Mutations in a minibinder against a Magnetospirillum cation transporter

The binder covers a mostly hydrophobic helical surface of a cation transporter from Magnetospirillum and reaches onto positively charged strands nearby. The target sequence may represent a single domain of the protein, and the minibinder has 93 residues. All structures here are computed rather than measured, so every effect on binding is a prediction.

Target sequence: MDKVAALEVRHRISLAGSAEIAAAALAGLPGLVQVEGRGQRLDLAYDLRLVNLDSILTVVRLAGIQPKTSMLARLHRAWIRFTDDNALSSATDPGHGCCSRPPKGR

Starting binder sequence: SAYEKFIAEIFKLVEKGDIDAIMKVIIEFLEKNPGILRKLLRKLENDDDDDDDDDDDDENELIDLLVDIMKDLKFYGSGKNRRIIIKFIKKKS

Co-folded model of the target and the binder:
Amino acid sequence: MDKVAALEVRHRISLAGSAEIAAAALAGLPGLVQVEGRGQRLDLAYDLRLVNLDSILTVVRLAGIQPKTSMLARLHRAWIRFTDDNALSSATDPGHGCCSRPPKGR
Amino acid sequence: SAYEKFIAEIFKLVEKGDIDAIMKVIIEFLEKNPGILRKLLRKLENDDDDDDDDDDDDENELIDLLVDIMKDLKFYGSGKNRRIIIKFIKKKS
């Protein structure tokens, strides 16, 4: 049974509320490698194989904190979703010979 | 404003997934906005500064977006596009 290597990405998200409260609400979420809240900016590191931005933002909203709603903030999150999808697709389709890393345990 | 037109154009190109076009639009924008270019280069060169409290909240959002795009282009972008950005860095330094 192969272990799936972590696909860690790091992003900064703007919130319309306390990033410290949002970070506290995210503590212990499976797949979240690191979370740090500072003012209204939430720094995230997460494993795309376990969690995505939408799941993280759902937890943040349940804590009473909304993501920032400006067009720039929405564009930034759309970019993150786009690149997260690309990163996940690249990690699951190595057919272009981009990976020469020897597999661990194989 | 100038940022609104830039944002709308980038939205359109992200929906198409046209990374090279996105890069061209960003380069043109940075040529016209050297203050933003300097802040972007500081963040990309691992200068973790503490002056997040600038005058323009939209500018901070824009810089964060551009940081993410440039980091992602390290994975997916051509070396040509990265060399163009490096030339801008050297020209302004």

At the start, binder helices 1, 2 and 4 lay hydrophobic side chains against target M71, L72, L75, W79 and F82. Helix 4 also forms salt bridges, from binder E61 to target K68 and from binder D64 to target R41. Each round mutates the best design so far, called the reference, and is compared with it. Mutated positions always belong to the binder.

Round 1. The mutation is I to V at position 19, in helix 2, and the predicted hold on the target is neither tighter nor looser. Valine is one carbon smaller than isoleucine but still rests against target F82, which suggests that either branched side chain serves this contact. Elsewhere, binder E61 gains a hydrogen bond to target S70. The starting design remains the reference.

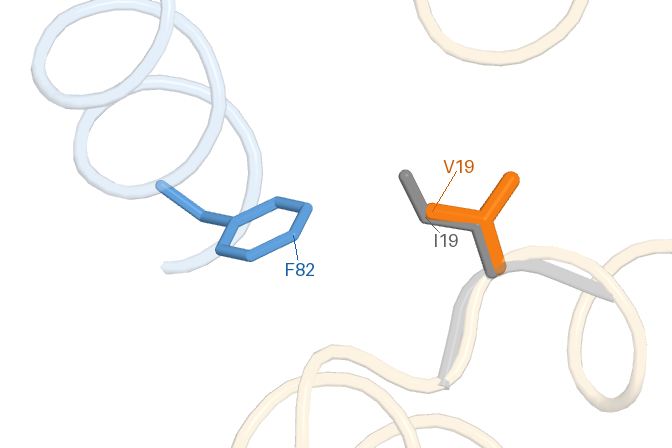
I to V at position 19 beside target F82, with the old side chain in gray, the new one in orange and target residues in blue. Throughout, dashed lines are the polar contacts of just the one model drawn; only those that persist from model to model count as bonds in the text.

Round 2. Substituting K to A at position 43, in helix 3, together with E to F at position 61, in helix 4, reduces predicted affinity. In the reference, binder K43 lies near the like charges of target R12 and R41. Binder E61 hydrogen-bonds to target S14, pairs with K68 and touches L72 and A73. The variant cannot be placed reliably on the target, so its new contacts are unknown. A bulky ring may fit poorly at the partly polar site around position 61, but the loss cannot be assigned to either mutation alone. Both are dropped.

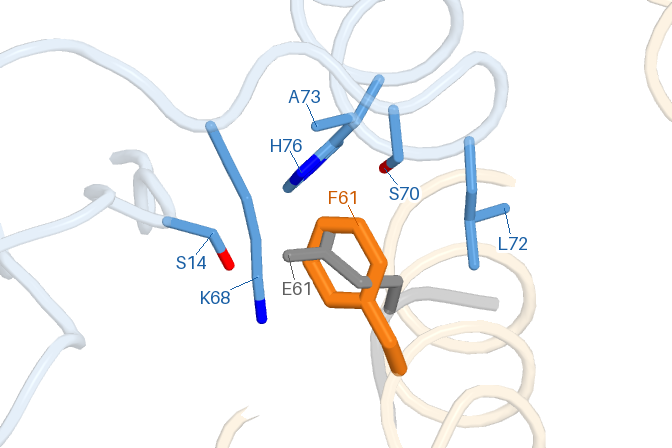
E to F at position 61, with target S14, K68, S70, L72, A73 and H76.

Round 3. Given E to I at position 61, modelled binding stays level. Isoleucine gives up the hydrogen bond and salt bridge of the glutamate and instead lies against target S14, K68 and L72. Nonpolar contact may make up for the lost polar bonds, and removal of this charge is unlikely by itself to explain round 2. The reference keeps E61.

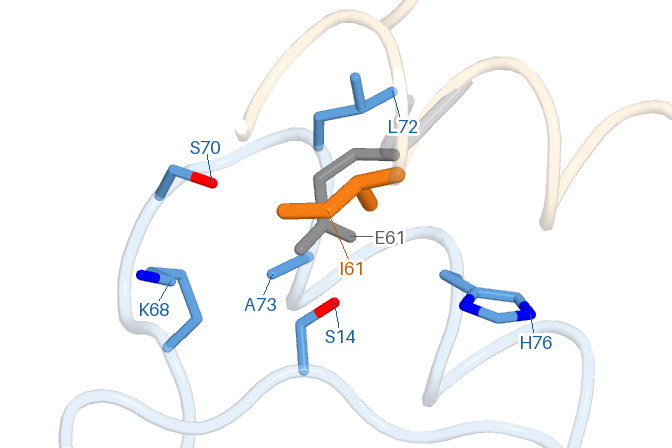
E to I at position 61, with target S14, K68, S70, L72, A73 and H76.

Round 4. With I to V at position 22, in helix 2, and I to A at position 69, in helix 4, computed binding strength seems level with the reference. Both isoleucines touch target W79, and both smaller replacements still reach it. The broad tryptophan ring appears to tolerate some trimming of the side chains around it. Neither mutation is kept.

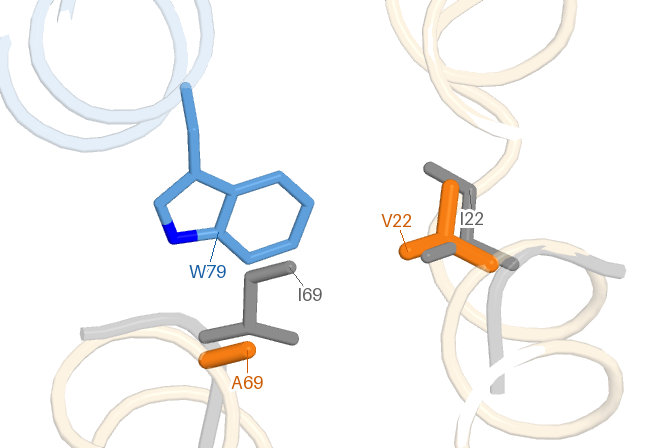
I to A at position 69 and I to V at position 22, around target W79.

Round 5. Here I to Y at position 7, in helix 1, and D to A at position 58, in helix 4, keep predicted binding steady. Tyrosine covers target M71, L72 and L75 just as isoleucine does, and position 58 only grazes target L72 in either form. Binder L65 gains contact with target L72, and binder K43 is no longer close to target R41, while binder E61 loses its hold on target S14 and A73. The hydrophobic patch seems to accept an aromatic ring, though the pair brings no net benefit and is set aside.

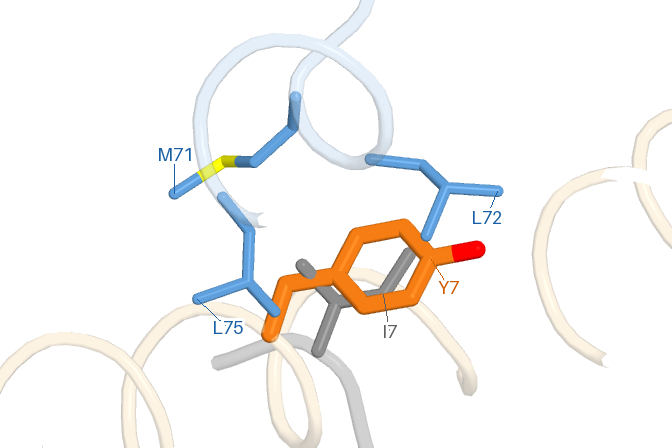
I to Y at position 7, against target M71, L72 and L75.

Round 6. After V to L at position 14, in helix 1, the binder is expected to bind more tightly. Valine touches target W79 and F82, and the longer leucine keeps both while extending to target A78. Binder I19 also comes into contact with target W79, although binder Y76 leaves target N86. The likely reason for the gain is that leucine fills more of the hydrophobic space between the small alanine and the aromatic rings. This design becomes the reference.

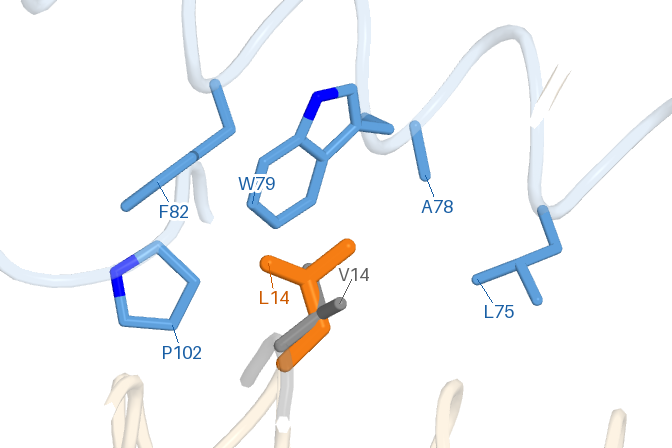
V to L at position 14, with target L75, A78, W79, F82 and P102.

Round 7. The mutation is D to V at position 72, in helix 4, and the computed hold on the target is unchanged. In the reference, the aspartate both touches and hydrogen-bonds to target W79 and T83. Valine keeps the touch but has no polar group for the bonds. Partly burying a charge is costly, so its removal may offset their loss. The aspartate stays.

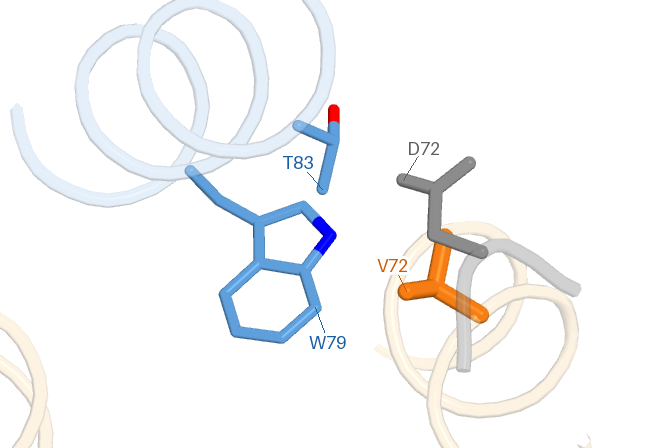
D to V at position 72, beside target W79 and T83.

Round 8. The combination of I to Y at position 19 and D to F at position 72 reduces modelled affinity. Binder I19 lies on target W79 and F82, whereas tyrosine finds no stable partner. Phenylalanine at position 72 touches target W79 and T83 without the aspartate's hydrogen bonds. Helix 1 also loses contacts: binder I10 with target L75, binder F11 with target R74, and binder L14 with target A78. The added bulk may keep the helices from seating closely, but the share of each mutation is unknown. Both are discarded.

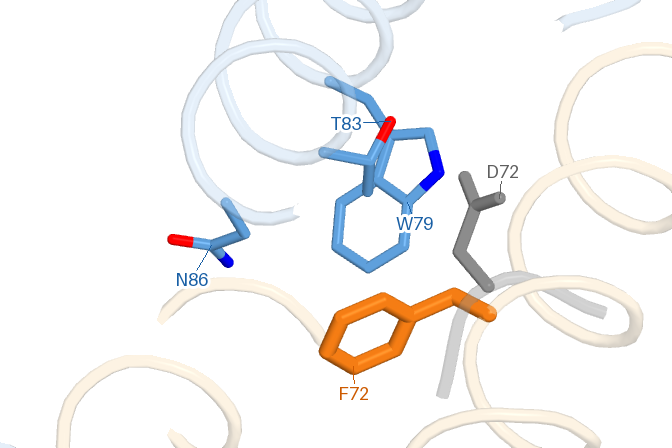
D to F at position 72, with target W79, T83 and N86.

Round 9. Predicted binding, given L to W at position 73 in helix 4, stays level. Leucine touches target W79, but the larger tryptophan makes no lasting contact with the target, and binder D72 loses its hydrogen bond to target T83. Neither interaction appears to contribute much here. The reference is unchanged.

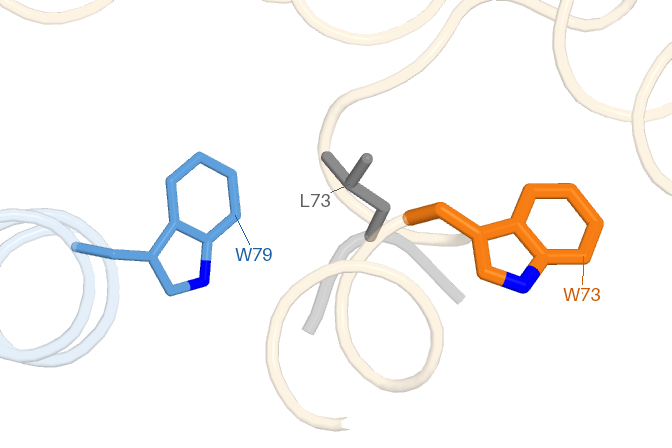
L to W at position 73, near target W79.

Round 10. For L to W at position 14, computed binding strength seems lower than for the reference. Tryptophan still meets target W79 and F82 but loses A78, and the binder shifts on the target. Binder I7 leaves target M71 and L72, where binder E4 and Y3, respectively, now make contact. Binder I10 moves from target L75 to W79. Together with round 6, this suggests a space of limited size, which valine underfills and tryptophan overfills. Leucine is retained.

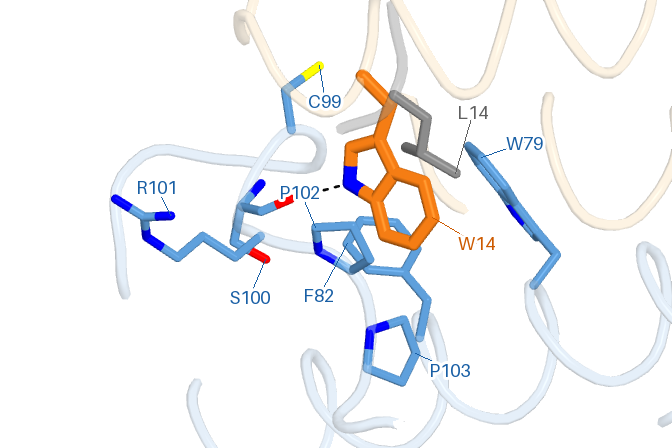
L to W at position 14, with the old binder laid onto the new pose, near target W79, F82 and C99 to P103.

Round 11. Here G to V at position 17, in the loop after helix 1, keeps predicted binding steady. Glycine has no regular contact with the target, while valine reaches target F82, and binder Y76 returns to target N86. The added contacts do not explain the flat result, although valine may suit the loop backbone less well than flexible glycine. The mutation is not carried forward.

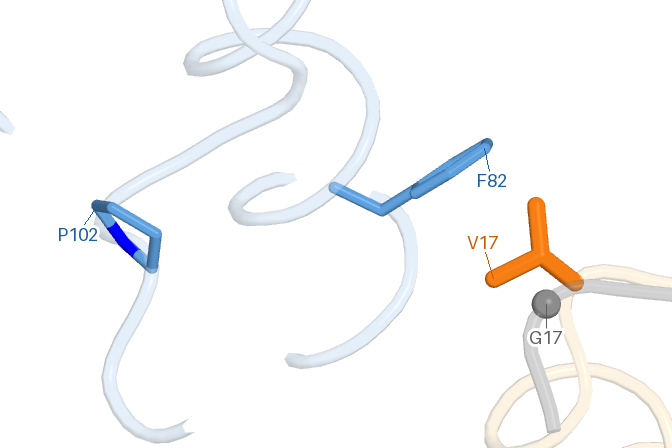
G to V at position 17, with target F82 and P102.

Round 12. After K to N at position 16, in helix 1, the binder is expected to bind as before. Neither side chain engages the target consistently, so exchanging a long, charged residue for a short amide probably matters little here. The reference keeps K16.

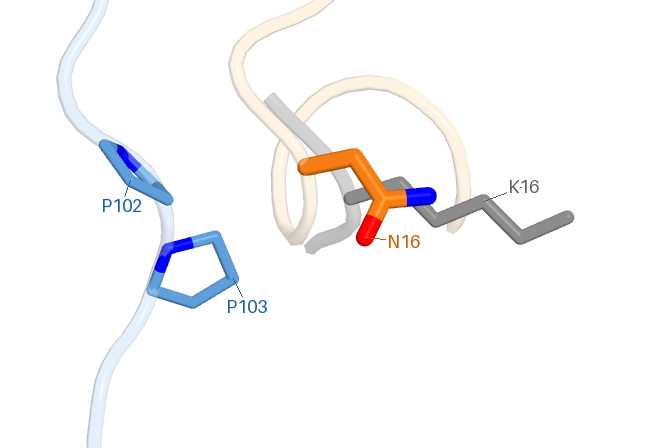
K to N at position 16, with target P102 and P103.

Round 13. The mutation is L to V at position 73, and the modelled hold is neither tighter nor looser. Valine loses the leucine's contact with target W79 and makes no stable new one. A larger and a smaller residue have now both given up this contact without penalty, which suggests that it is dispensable. L73 stays.

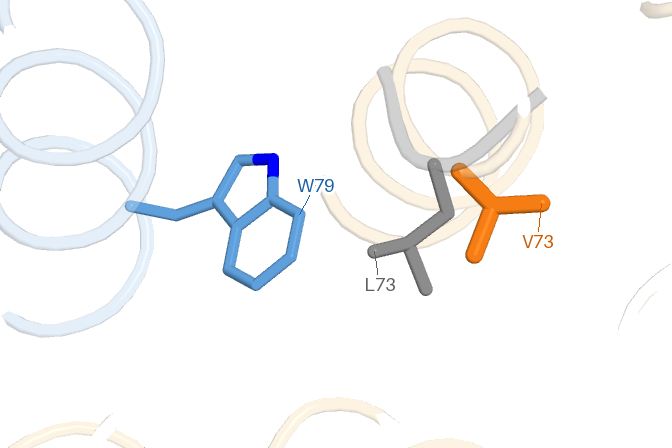
L to V at position 73, near target W79.

Round 14. The substitution of D to S at position 72 greatly enhances predicted affinity. Serine keeps the hydrogen bond to target W79 and still touches W79 and T83, though the bond to T83 is lost. Binder D68 gains contact with target H11 and binder Y76 with target N86, while binder E61 leaves target A73. Serine plausibly removes the cost of a partly buried charge while still bonding to the tryptophan, and its small size may let helix 4 settle closer. Valine, in round 7, removes the charge but cannot make that bond. The serine variant becomes the reference.

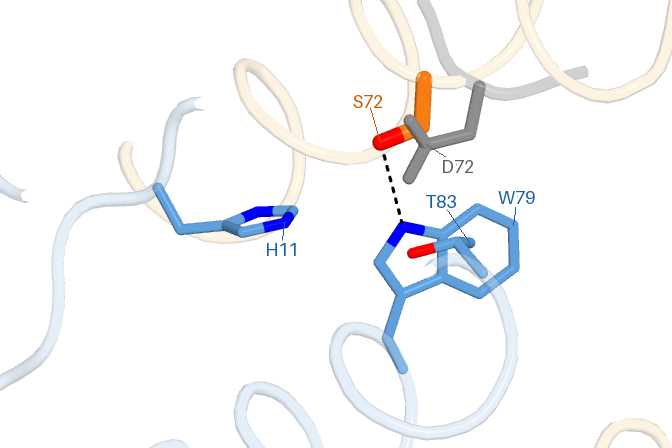
D to S at position 72, with target H11, W79 and T83.

Round 15. Given D to T at position 57, in helix 4, computed binding stays level. The aspartate only brushes target K68, and threonine has no persistent contact, so little appears to be lost. A salt bridge forms between binder D50 and target R41 without evident benefit. The mutation is dropped.

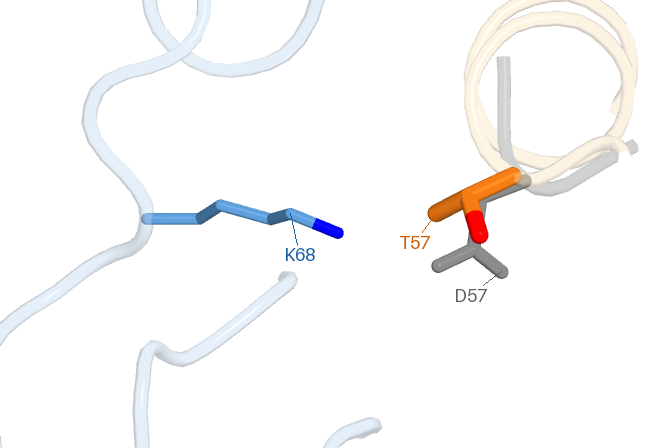
D to T at position 57, near target K68.

Round 16. With F to W at position 11, in helix 1, and D to Y at position 52, in the acidic loop before helix 4, predicted binding strength seems higher than for the reference. Tryptophan keeps the phenylalanine's contacts with target R74 and L75 but not M71. Binder D52 has no settled partner, whereas tyrosine hydrogen-bonds to target R12 and lies against R41, a common arrangement for an aromatic ring beside arginine. Binder D50 gains a salt bridge to target R38, and binder K43 is no longer near the like charge of target R41. Binder D64 loses a salt bridge to target R12, and binder I19 loses contact with target W79. Anchoring the loop on the basic strands may account for the gain, but neither mutation is tested alone. Both are kept.

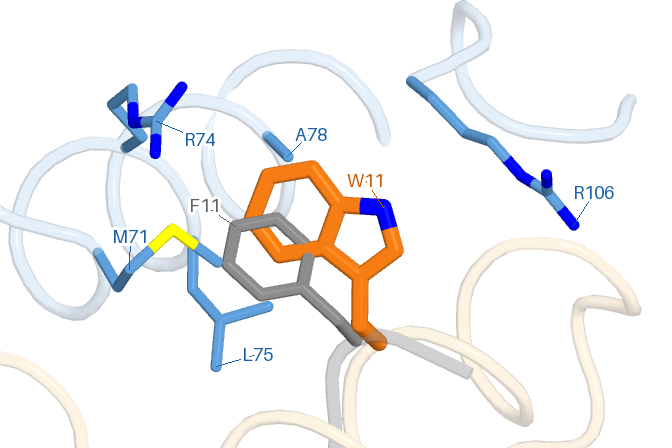
F to W at position 11, with target M71, R74, L75, A78 and R106.

The round 16 design is the best overall. It carries F to W at position 11, V to L at position 14, D to Y at position 52 and D to S at position 72. It is predicted to bind far more strongly than the starting design, and its interface is modelled with confidence.

Final binder sequence: SAYEKFIAEIWKLLEKGDIDAIMKVIIEFLEKNPGILRKLLRKLENDDDDDYDDDDDDENELIDLLVDIMKSLKFYGSGKNRRIIIKFIKKKS

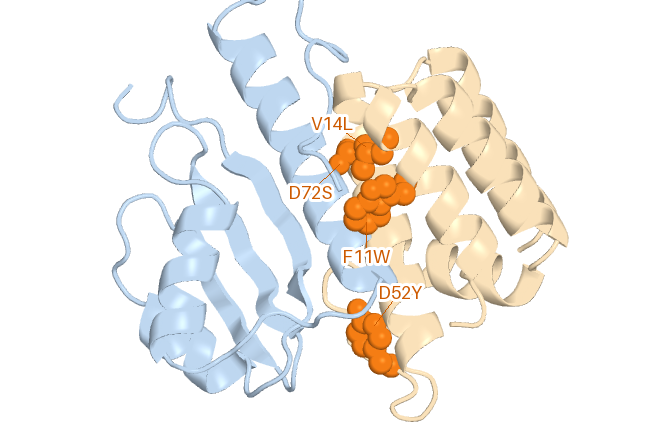
The whole final complex, with the target in pale blue, the binder in pale orange and the side chains that differ from the start as orange spheres.

The predictions favor a binder that covers the target's helical surface from M71 to F82 with hydrophobic side chains of suitable size. Binder I7, I10, W11, L62 and L65 cover the patch around target L72 and L75, while binder I69 and I19 meet target W79 and F82, respectively. The clearest preferences are for a medium-sized aliphatic residue, leucine, at binder position 14, against target A78, W79 and F82, and for a small, uncharged, polar residue, serine, at binder position 72, bonded to target W79.

Around this core, the favored design is polar. Binder D50 pairs with target R38, binder D64 with target R41, and binder D57 and E61 with target K68, although the charges at 57 and 61 appear replaceable. Binder D68 bonds to target H11 and H76, and binder Y76 to the backbone of target T83 and A87. Binder Y52 engages target R12 and R41, with its benefit seen only alongside W11. The predictions argue against tryptophan at position 14, against tyrosine at 19 combined with phenylalanine at 72, and against alanine at 43 combined with phenylalanine at 61. They show little to gain from the mutations tried at positions 16, 17, 57 and 73.